The target was a bacterial Pleckstrin homology domain-containing protein from Bacillaceae, possibly one domain of a larger chain. Its site lay mostly on β-strands, where hydrophobic and aromatic side chains sat among polar and charged ones.

Target sequence: MRFIAQHPYIKVSRQIKWTEQKIIEEELSLILYEDRIETQFHVHYIRDVWDVSYKSTSAGTGLLYLHTRSGVNAFYVKQNPSQFIDHFIKIKASL

The starting design was a 92-residue minibinder: DDPLEILETFRLDIRGFIVSVVIFREGNNLNVHLFIRRRSSKRRPPERIVTIAPYPFPVYDEGEYERLIRRVRREARKIARRVVRELLEEER

Backbone model:
């Protein structure tokens, strides 16, 4: 299966083990295909994604936003997703 | 290196606008972003993007977290309604 672009994102979760709270980071991928963006549990068809944007929060990290028909989906990223966004824009412009 | 934890996202429908709310934690701050667009619009970008001033985040008390998140939701709704009202008045 061929994809156009991918970008890593971090899922942060908390586990309570006895009297401790532990932070767990899981690295996952946003995967861009010609017709869709795939995440861990969701498929976002390009026709339903109006925009992909990025807001930096601190040195080299930030939030990538998928602006969809059903609302905004946010993804914590540790690298600037400009290449992923550029690929999305090219696909969107060709529609 | 403060991890960024997305706590909650939700959608409000206010007088022909869709408001997307993203609540996330960064360090000892709880942050809120609002994305406001017309329901009828298929265009980029949204009509408004709002960044709410951070709330101090309690680290060790689940009860205080629950009270904080309820307050944050209420205040985000209030701000969303105000911004939508402003957008509607700009149309006149």
């Amino acid at each position: 299966m061929r994809f156009i672009a991918q970008h890593p994102y971090i899922k942060v979760s908390r586990q309570i083990k006895w009297t401790e709270q532990k932070i767990i980071e899981e690295e996952l991928s946003l995967i861009l295909y010609e017709d869709r963006i795939e995440t861990q549990f969701h498929v976002h068809y390009i026709r339903d994604v109006w925009d992909v944007s990025y807001k930096s929060t601190s040195a080299g990290t930030g939030l990538l936003y998928l602006h969809t028909r059903s609302g905004v989906n946010a993804f914590y990223v540790k690298q600037n997703p400009s290449q992923f966004i550029d690929h999305f824009i090219k696909i969107k412009a060709s529609l | 290196d403060d991890p960024l934890e997305i706590l909650e996202t939700f959608r409000l429908d206010i007088r022909g606008f869709i408001v997307s709310v993203v609540i996330f934690r960064e360090g000892n701050n709880l942050n809120v972003h609002l994305f406001i667009r017309r329901r009828s619009s298929k265009r980029r970008p949204p009509e408004r993007i709002v960044t709410i001033a951070p709330y101090p985040f309690p680290v060790y008390d689940e009860g205080e977290y629950e009270r904080l998140i309820r307050r944050v939701r209420r205040e985000a709704r209030k701000i969303a309604r105000r911004v939508v009202r402003e957008l509607l008045e700009e149309e006149r």

All structures and outcomes described here were computed from models of the binding interface, not measured.

The first candidate had isoleucine in place of Glu5, a residue on the binder's first strand that lay against the target's Val12 and formed a salt bridge with Arg14. Predicted binding was reduced. Isoleucine still touched both, and binder Pro3 reached target Ile23, but this packing apparently did not make up for the lost charge pair.

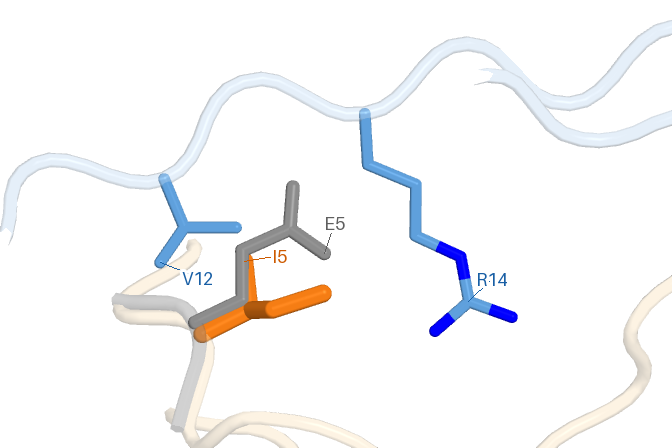
Isoleucine (orange) in place of Glu5 (gray), with the target's Val12 and Arg14 (blue). In every panel, a dashed line is a polar contact in that particular model; the description keeps to bonds found in a majority of the models.

Next came tyrosine in place of Phe35, whose ring extended from the binder's third strand onto target Tyr65, His67 and Val72. The modelled interaction got weaker. Tyrosine adds only a hydroxyl, but its position was uncertain, so the contacts offered no explanation.

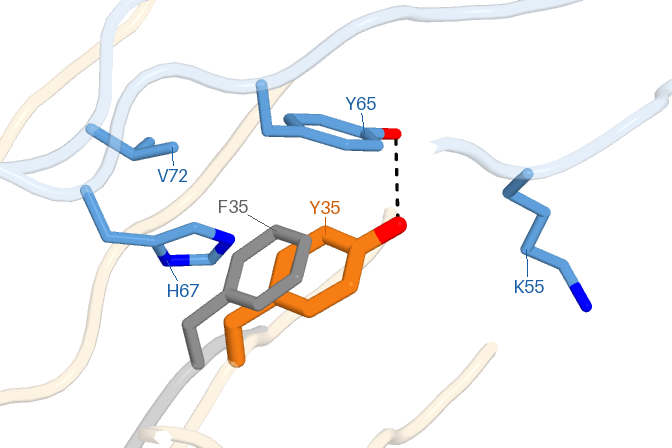
Tyrosine in place of Phe35, with target Lys55, Tyr65, His67 and Val72.

On the binder's second strand, methionine was tried in place of Phe24, which rested on target Thr57 and Leu63. Predicted affinity was lower. The methionine could not be placed reliably, so a preference for a rigid ring over a flexible chain remained a guess.

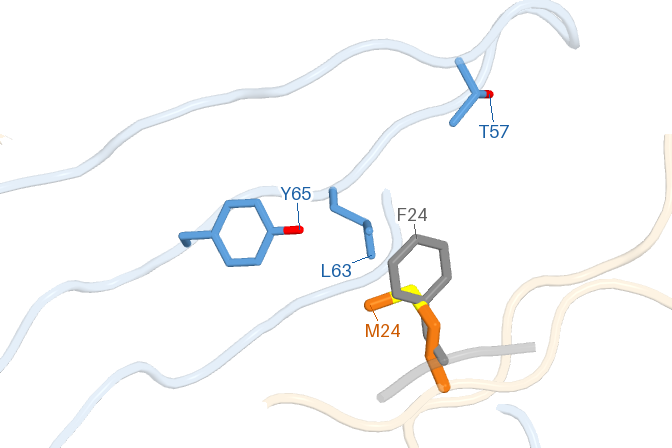
Methionine in place of Phe24, with target Thr57, Leu63 and Tyr65.

Asparagine in place of Arg44 changed a binder loop residue that only grazed target Trp50. This candidate was predicted to bind more weakly. Asparagine brushed target Asp51 instead, while binder Ile18 gained contact with Trp50 and binder Phe35 lost target Val72. These scattered shifts pointed to no clear cause.

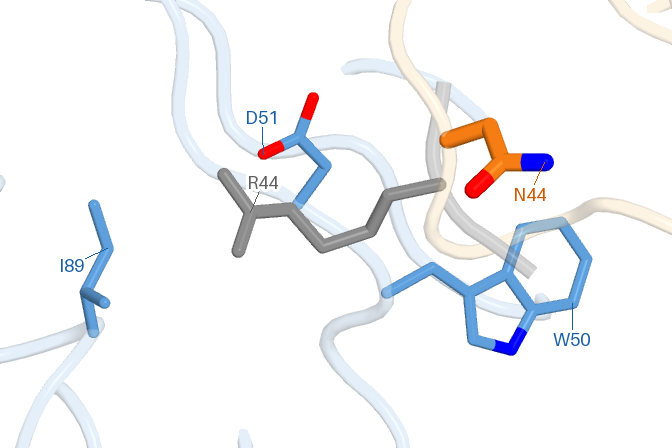
Asparagine in place of Arg44, with target Trp50, Asp51 and Ile89.

The starting design next received isoleucine in place of Leu4, a loop residue nestled against target Thr57, Leu63 and Tyr76. Predicted binding was improved, and this candidate became the current lead. Isoleucine kept those partners and added Gly62. Because the two side chains are isomers, the gain probably came from shape, with branching nearer the backbone suiting this patch.

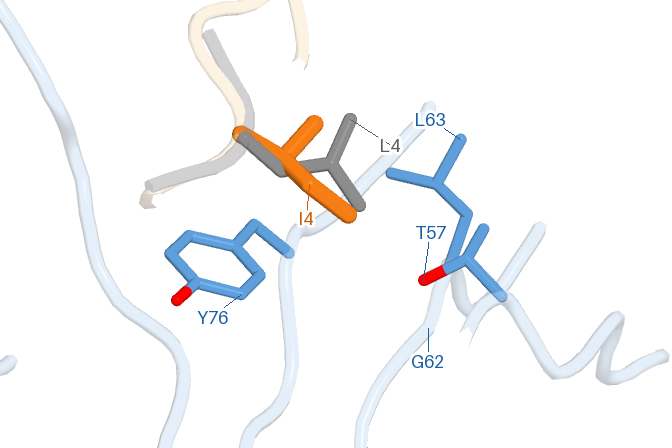
Isoleucine in place of Leu4, with target Thr57, Gly62, Leu63 and Tyr76.

The following mutation put arginine in place of His33, a third-strand residue that leaned on target Lys55 and hydrogen-bonded to Tyr65. Predicted affinity was much lower than for the current lead. Where the arginine would sit was unclear, although a long, positive side chain might have both disrupted the hydrogen bond and repelled Lys55.

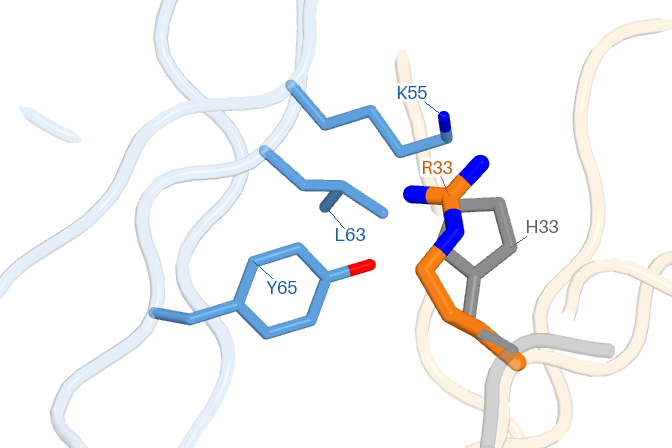
Arginine in place of His33, overlaid on the earlier design's pose, with target Lys55, Leu63 and Tyr65.

Arginine was also tried in place of Glu26, on the second strand, where glutamate touched and hydrogen-bonded to target Thr57. Predicted binding was essentially unchanged, and the mutation was not kept. Arginine lay against Thr57 and hydrogen-bonded to its backbone and to Ser58, while binder Ile4 and Ile6 lost some packing. Tolerance of the reversal suggested that the sign of the charge mattered little here.

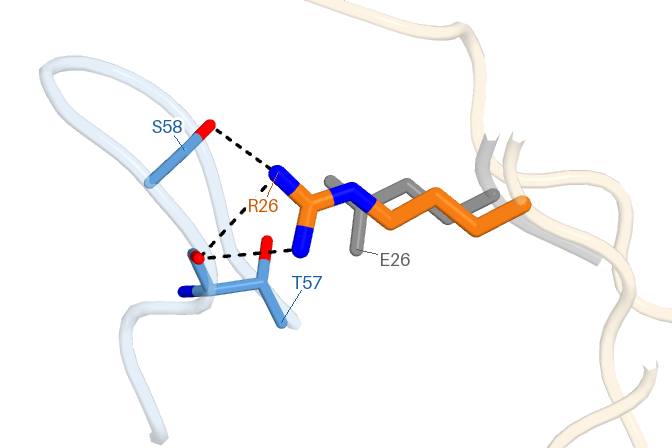
Arginine in place of Glu26, with target Thr57 and Ser58.

One candidate combined tyrosine in place of Phe35 with aspartate in place of Tyr60. Phe35 covered target Tyr65, His67 and Val72, while Tyr60, in a binder loop, touched target Arg14 and Gln21 and made a backbone hydrogen bond to the latter. The modelled interaction got much weaker. The new tyrosine missed Val72, and the aspartate made no lasting contact with the target. Tyrosine at position 35 had already been unfavorable alone, but in an earlier design, so each mutation's share was uncertain.

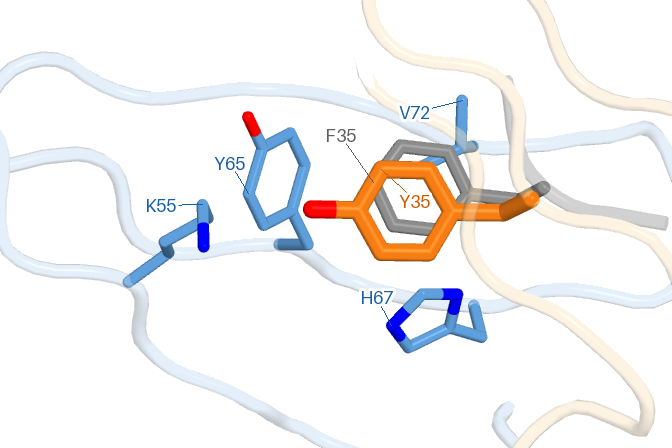
Tyrosine in place of Phe35, shown with target Lys55, Tyr65, His67 and Val72.

Another pair was methionine in place of Pro3 and threonine in place of Phe35. The loop proline skimmed target Val12, Glu25 and Tyr76, and the phenylalanine lay across Tyr65, His67 and Val72. Predicted binding was reduced. Methionine settled against the proline's neighbors and Ile23, but threonine retained only His67. Losing the ring may have outweighed the added packing, though neither mutation was tested alone.

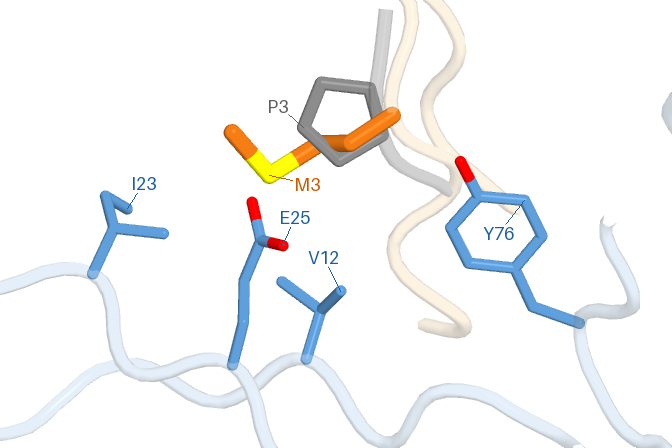
Methionine in place of Pro3, with target Val12, Ile23, Glu25 and Tyr76.

Lysine in place of Tyr60 altered the loop residue that met target Arg14 and Gln21. The candidate was predicted to bind more weakly. Like aspartate, lysine found no stable partner on the target. Since neither charge preserved the contacts, the missing aromatic ring seemed the likelier cause.

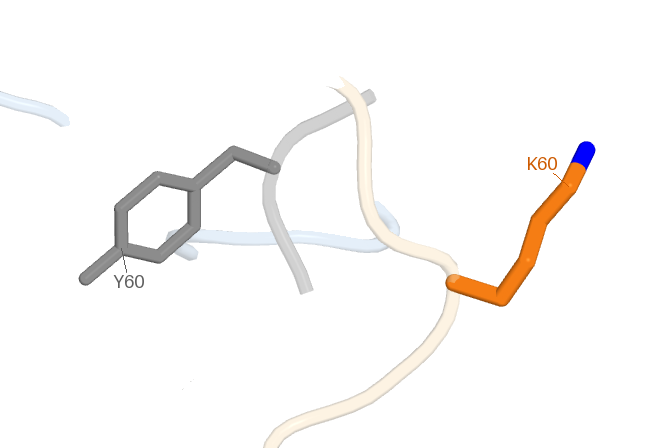
Lysine in place of Tyr60, with the old binder overlaid on the new pose and no target residue near enough to draw.

Tryptophan in place of Glu5 returned to the first-strand residue that touched target Val12 and paired with Arg14. Predicted affinity was lower. The indole reached Val12, Arg14 and Ile23, but the salt bridge was gone and binder Tyr60 lost contact with Arg14. The extra bulk may have disturbed neighboring packing.

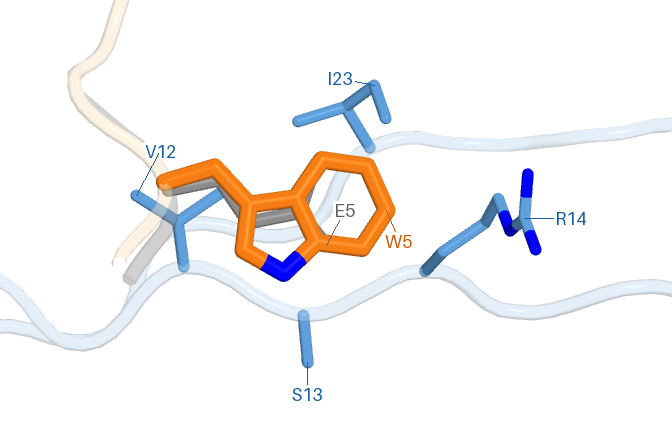
Tryptophan in place of Glu5, with target Val12, Ser13, Arg14 and Ile23.

Leucine was then put in place of Glu26, the second-strand hydrogen-bond partner of target Thr57. The modelled interaction got stronger, and Leu26 joined Ile4 in the current lead. Leucine rested on Thr57 without a hydrogen bond. Elsewhere, binder Pro3 gained target Tyr76 and binder Arg25 gained target Arg14, while binder Ile6 lost packing. A nonpolar side chain may have covered the threonine without the cost of stripping water from a charged glutamate or arginine.

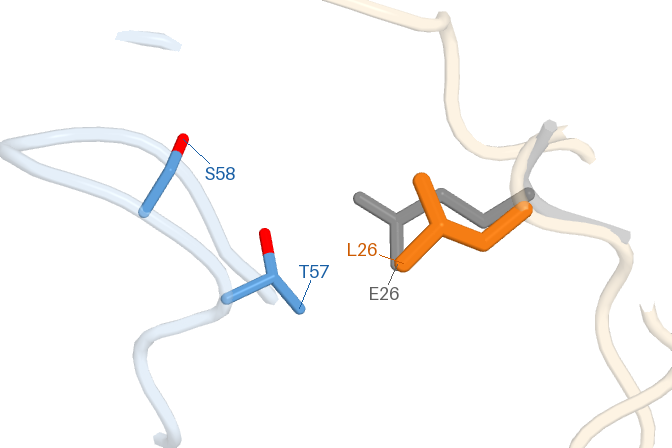
Leucine in place of Glu26, with target Thr57 and Ser58.

The next candidate carried aspartate in place of Ser20 and proline in place of Lys42. Ser20, on the second strand, touched target Val72 and hydrogen-bonded to its backbone, while Lys42, in a loop, lay against target Trp50. It was predicted to bind much more tightly, and both mutations entered the current lead. Aspartate still touched Val72 but lacked the hydrogen bond, and proline stayed on Trp50. Binder Ile6, Thr9 and Arg11 gained contacts with target Ala74, Val72 and Trp50, respectively, while some others were lost, including that of binder Phe35 with Val72. Proline may have stiffened the loop, or aspartate may have repositioned nearby side chains, but their contributions could not be separated.

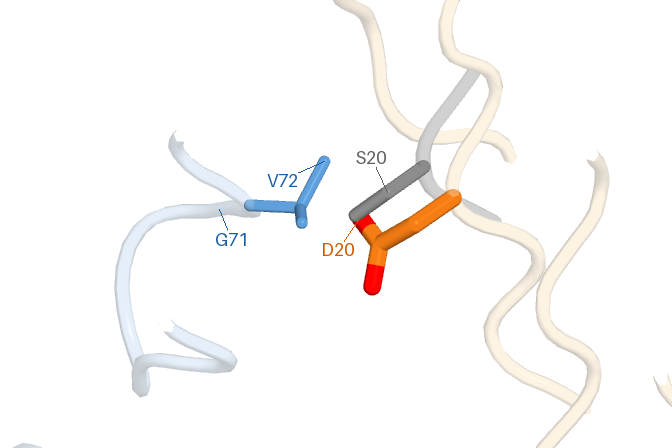
Aspartate in place of Ser20, with target Gly71 and Val72.

Valine was tried in place of Arg37, a third-strand residue that now lay along target Trp50 and His67, hydrogen-bonded to His67 and formed a salt bridge with Asp51. Predicted binding was reduced. Valine made no consistent target contact, and binder Arg43 also lost Trp50. The short, nonpolar side chain presumably lacked both the reach and the charge that this spot favored.

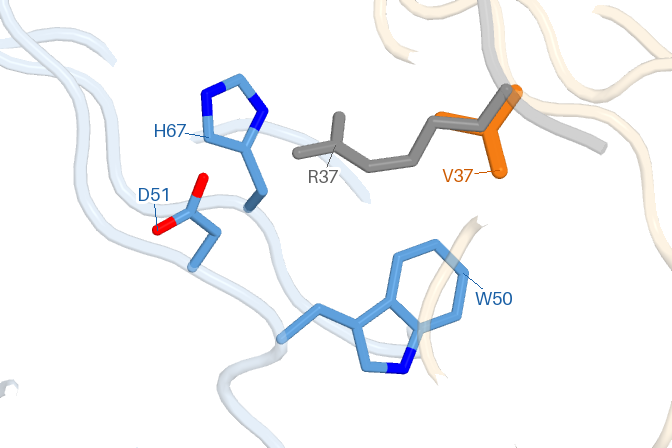
Valine in place of Arg37, with target Trp50, Asp51 and His67.

Leucine in place of Glu5 again changed the residue beside target Val12 that formed a salt bridge with Arg14. Predicted affinity stayed about the same, and the current lead kept its glutamate. Leucine touched both residues, while binder Pro3 regained target Tyr76 and binder Ile6 regained target Leu63 and Phe75. That packing may have offset the lost salt bridge. Isoleucine and tryptophan had been tested in earlier designs, so the difference could reflect either shape or context.

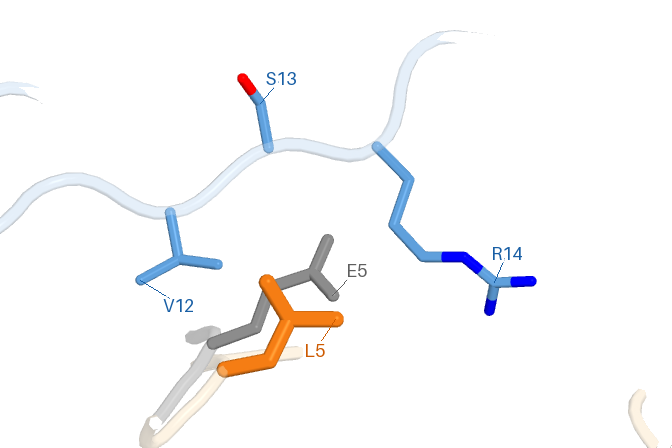
Leucine in place of Glu5, with target Val12, Ser13 and Arg14.

Valine in place of Ile6 shortened a first-strand side chain that sat against target Ala74. Predicted binding was effectively unchanged, and isoleucine was retained. Valine kept the Ala74 contact, suggesting that the extra carbon contributed little.

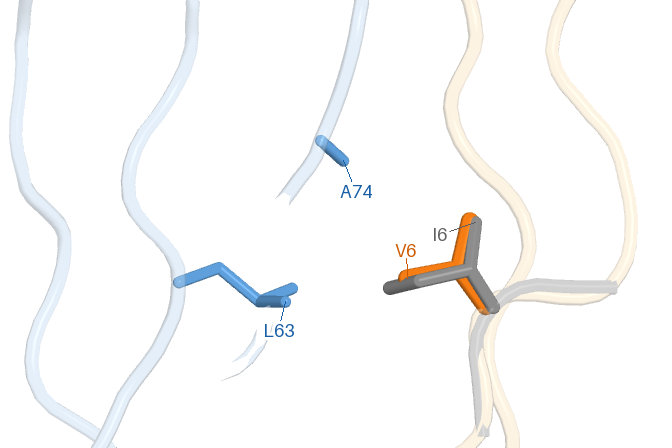
Valine in place of Ile6, with target Leu63 and Ala74.

The best design overall carried isoleucine in place of Leu4, aspartate in place of Ser20, leucine in place of Glu26 and proline in place of Lys42. It was predicted to bind much more tightly than the starting design, and its interface was modelled with confidence.

Final sequence: DDPIEILETFRLDIRGFIVDVVIFRLGNNLNVHLFIRRRSSPRRPPERIVTIAPYPFPVYDEGEYERLIRRVRREARKIARRVVRELLEEER

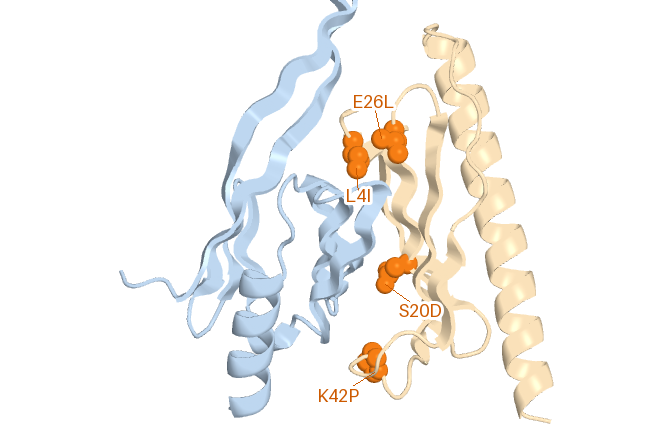
The final complex, with the target in pale blue, the binder in pale orange and the side chains that differ from the start as orange spheres.

The predictions favored a binder with well-fitted nonpolar side chains around the target's Thr57 and Leu63: isoleucine at binder position 4, phenylalanine at 24 and leucine at 26. Over target Tyr65 and His67, they favored a hydrogen-bonding histidine at binder position 33 and phenylalanine at 35, with arginine at 37 reaching target Trp50 and Asp51. Binder Asp20 and Pro42 were favored as a pair, and Tyr60 was worth keeping near target Gln21. Binder position 5 accepted glutamate or leucine, and position 6 isoleucine or valine. The models argued against isoleucine or tryptophan at 5, methionine at 24, arginine at 33, tyrosine at 35, valine at 37, asparagine at 44 and lysine at 60. Threonine at 35 and aspartate at 60 also looked unpromising, although each was seen only alongside another mutation.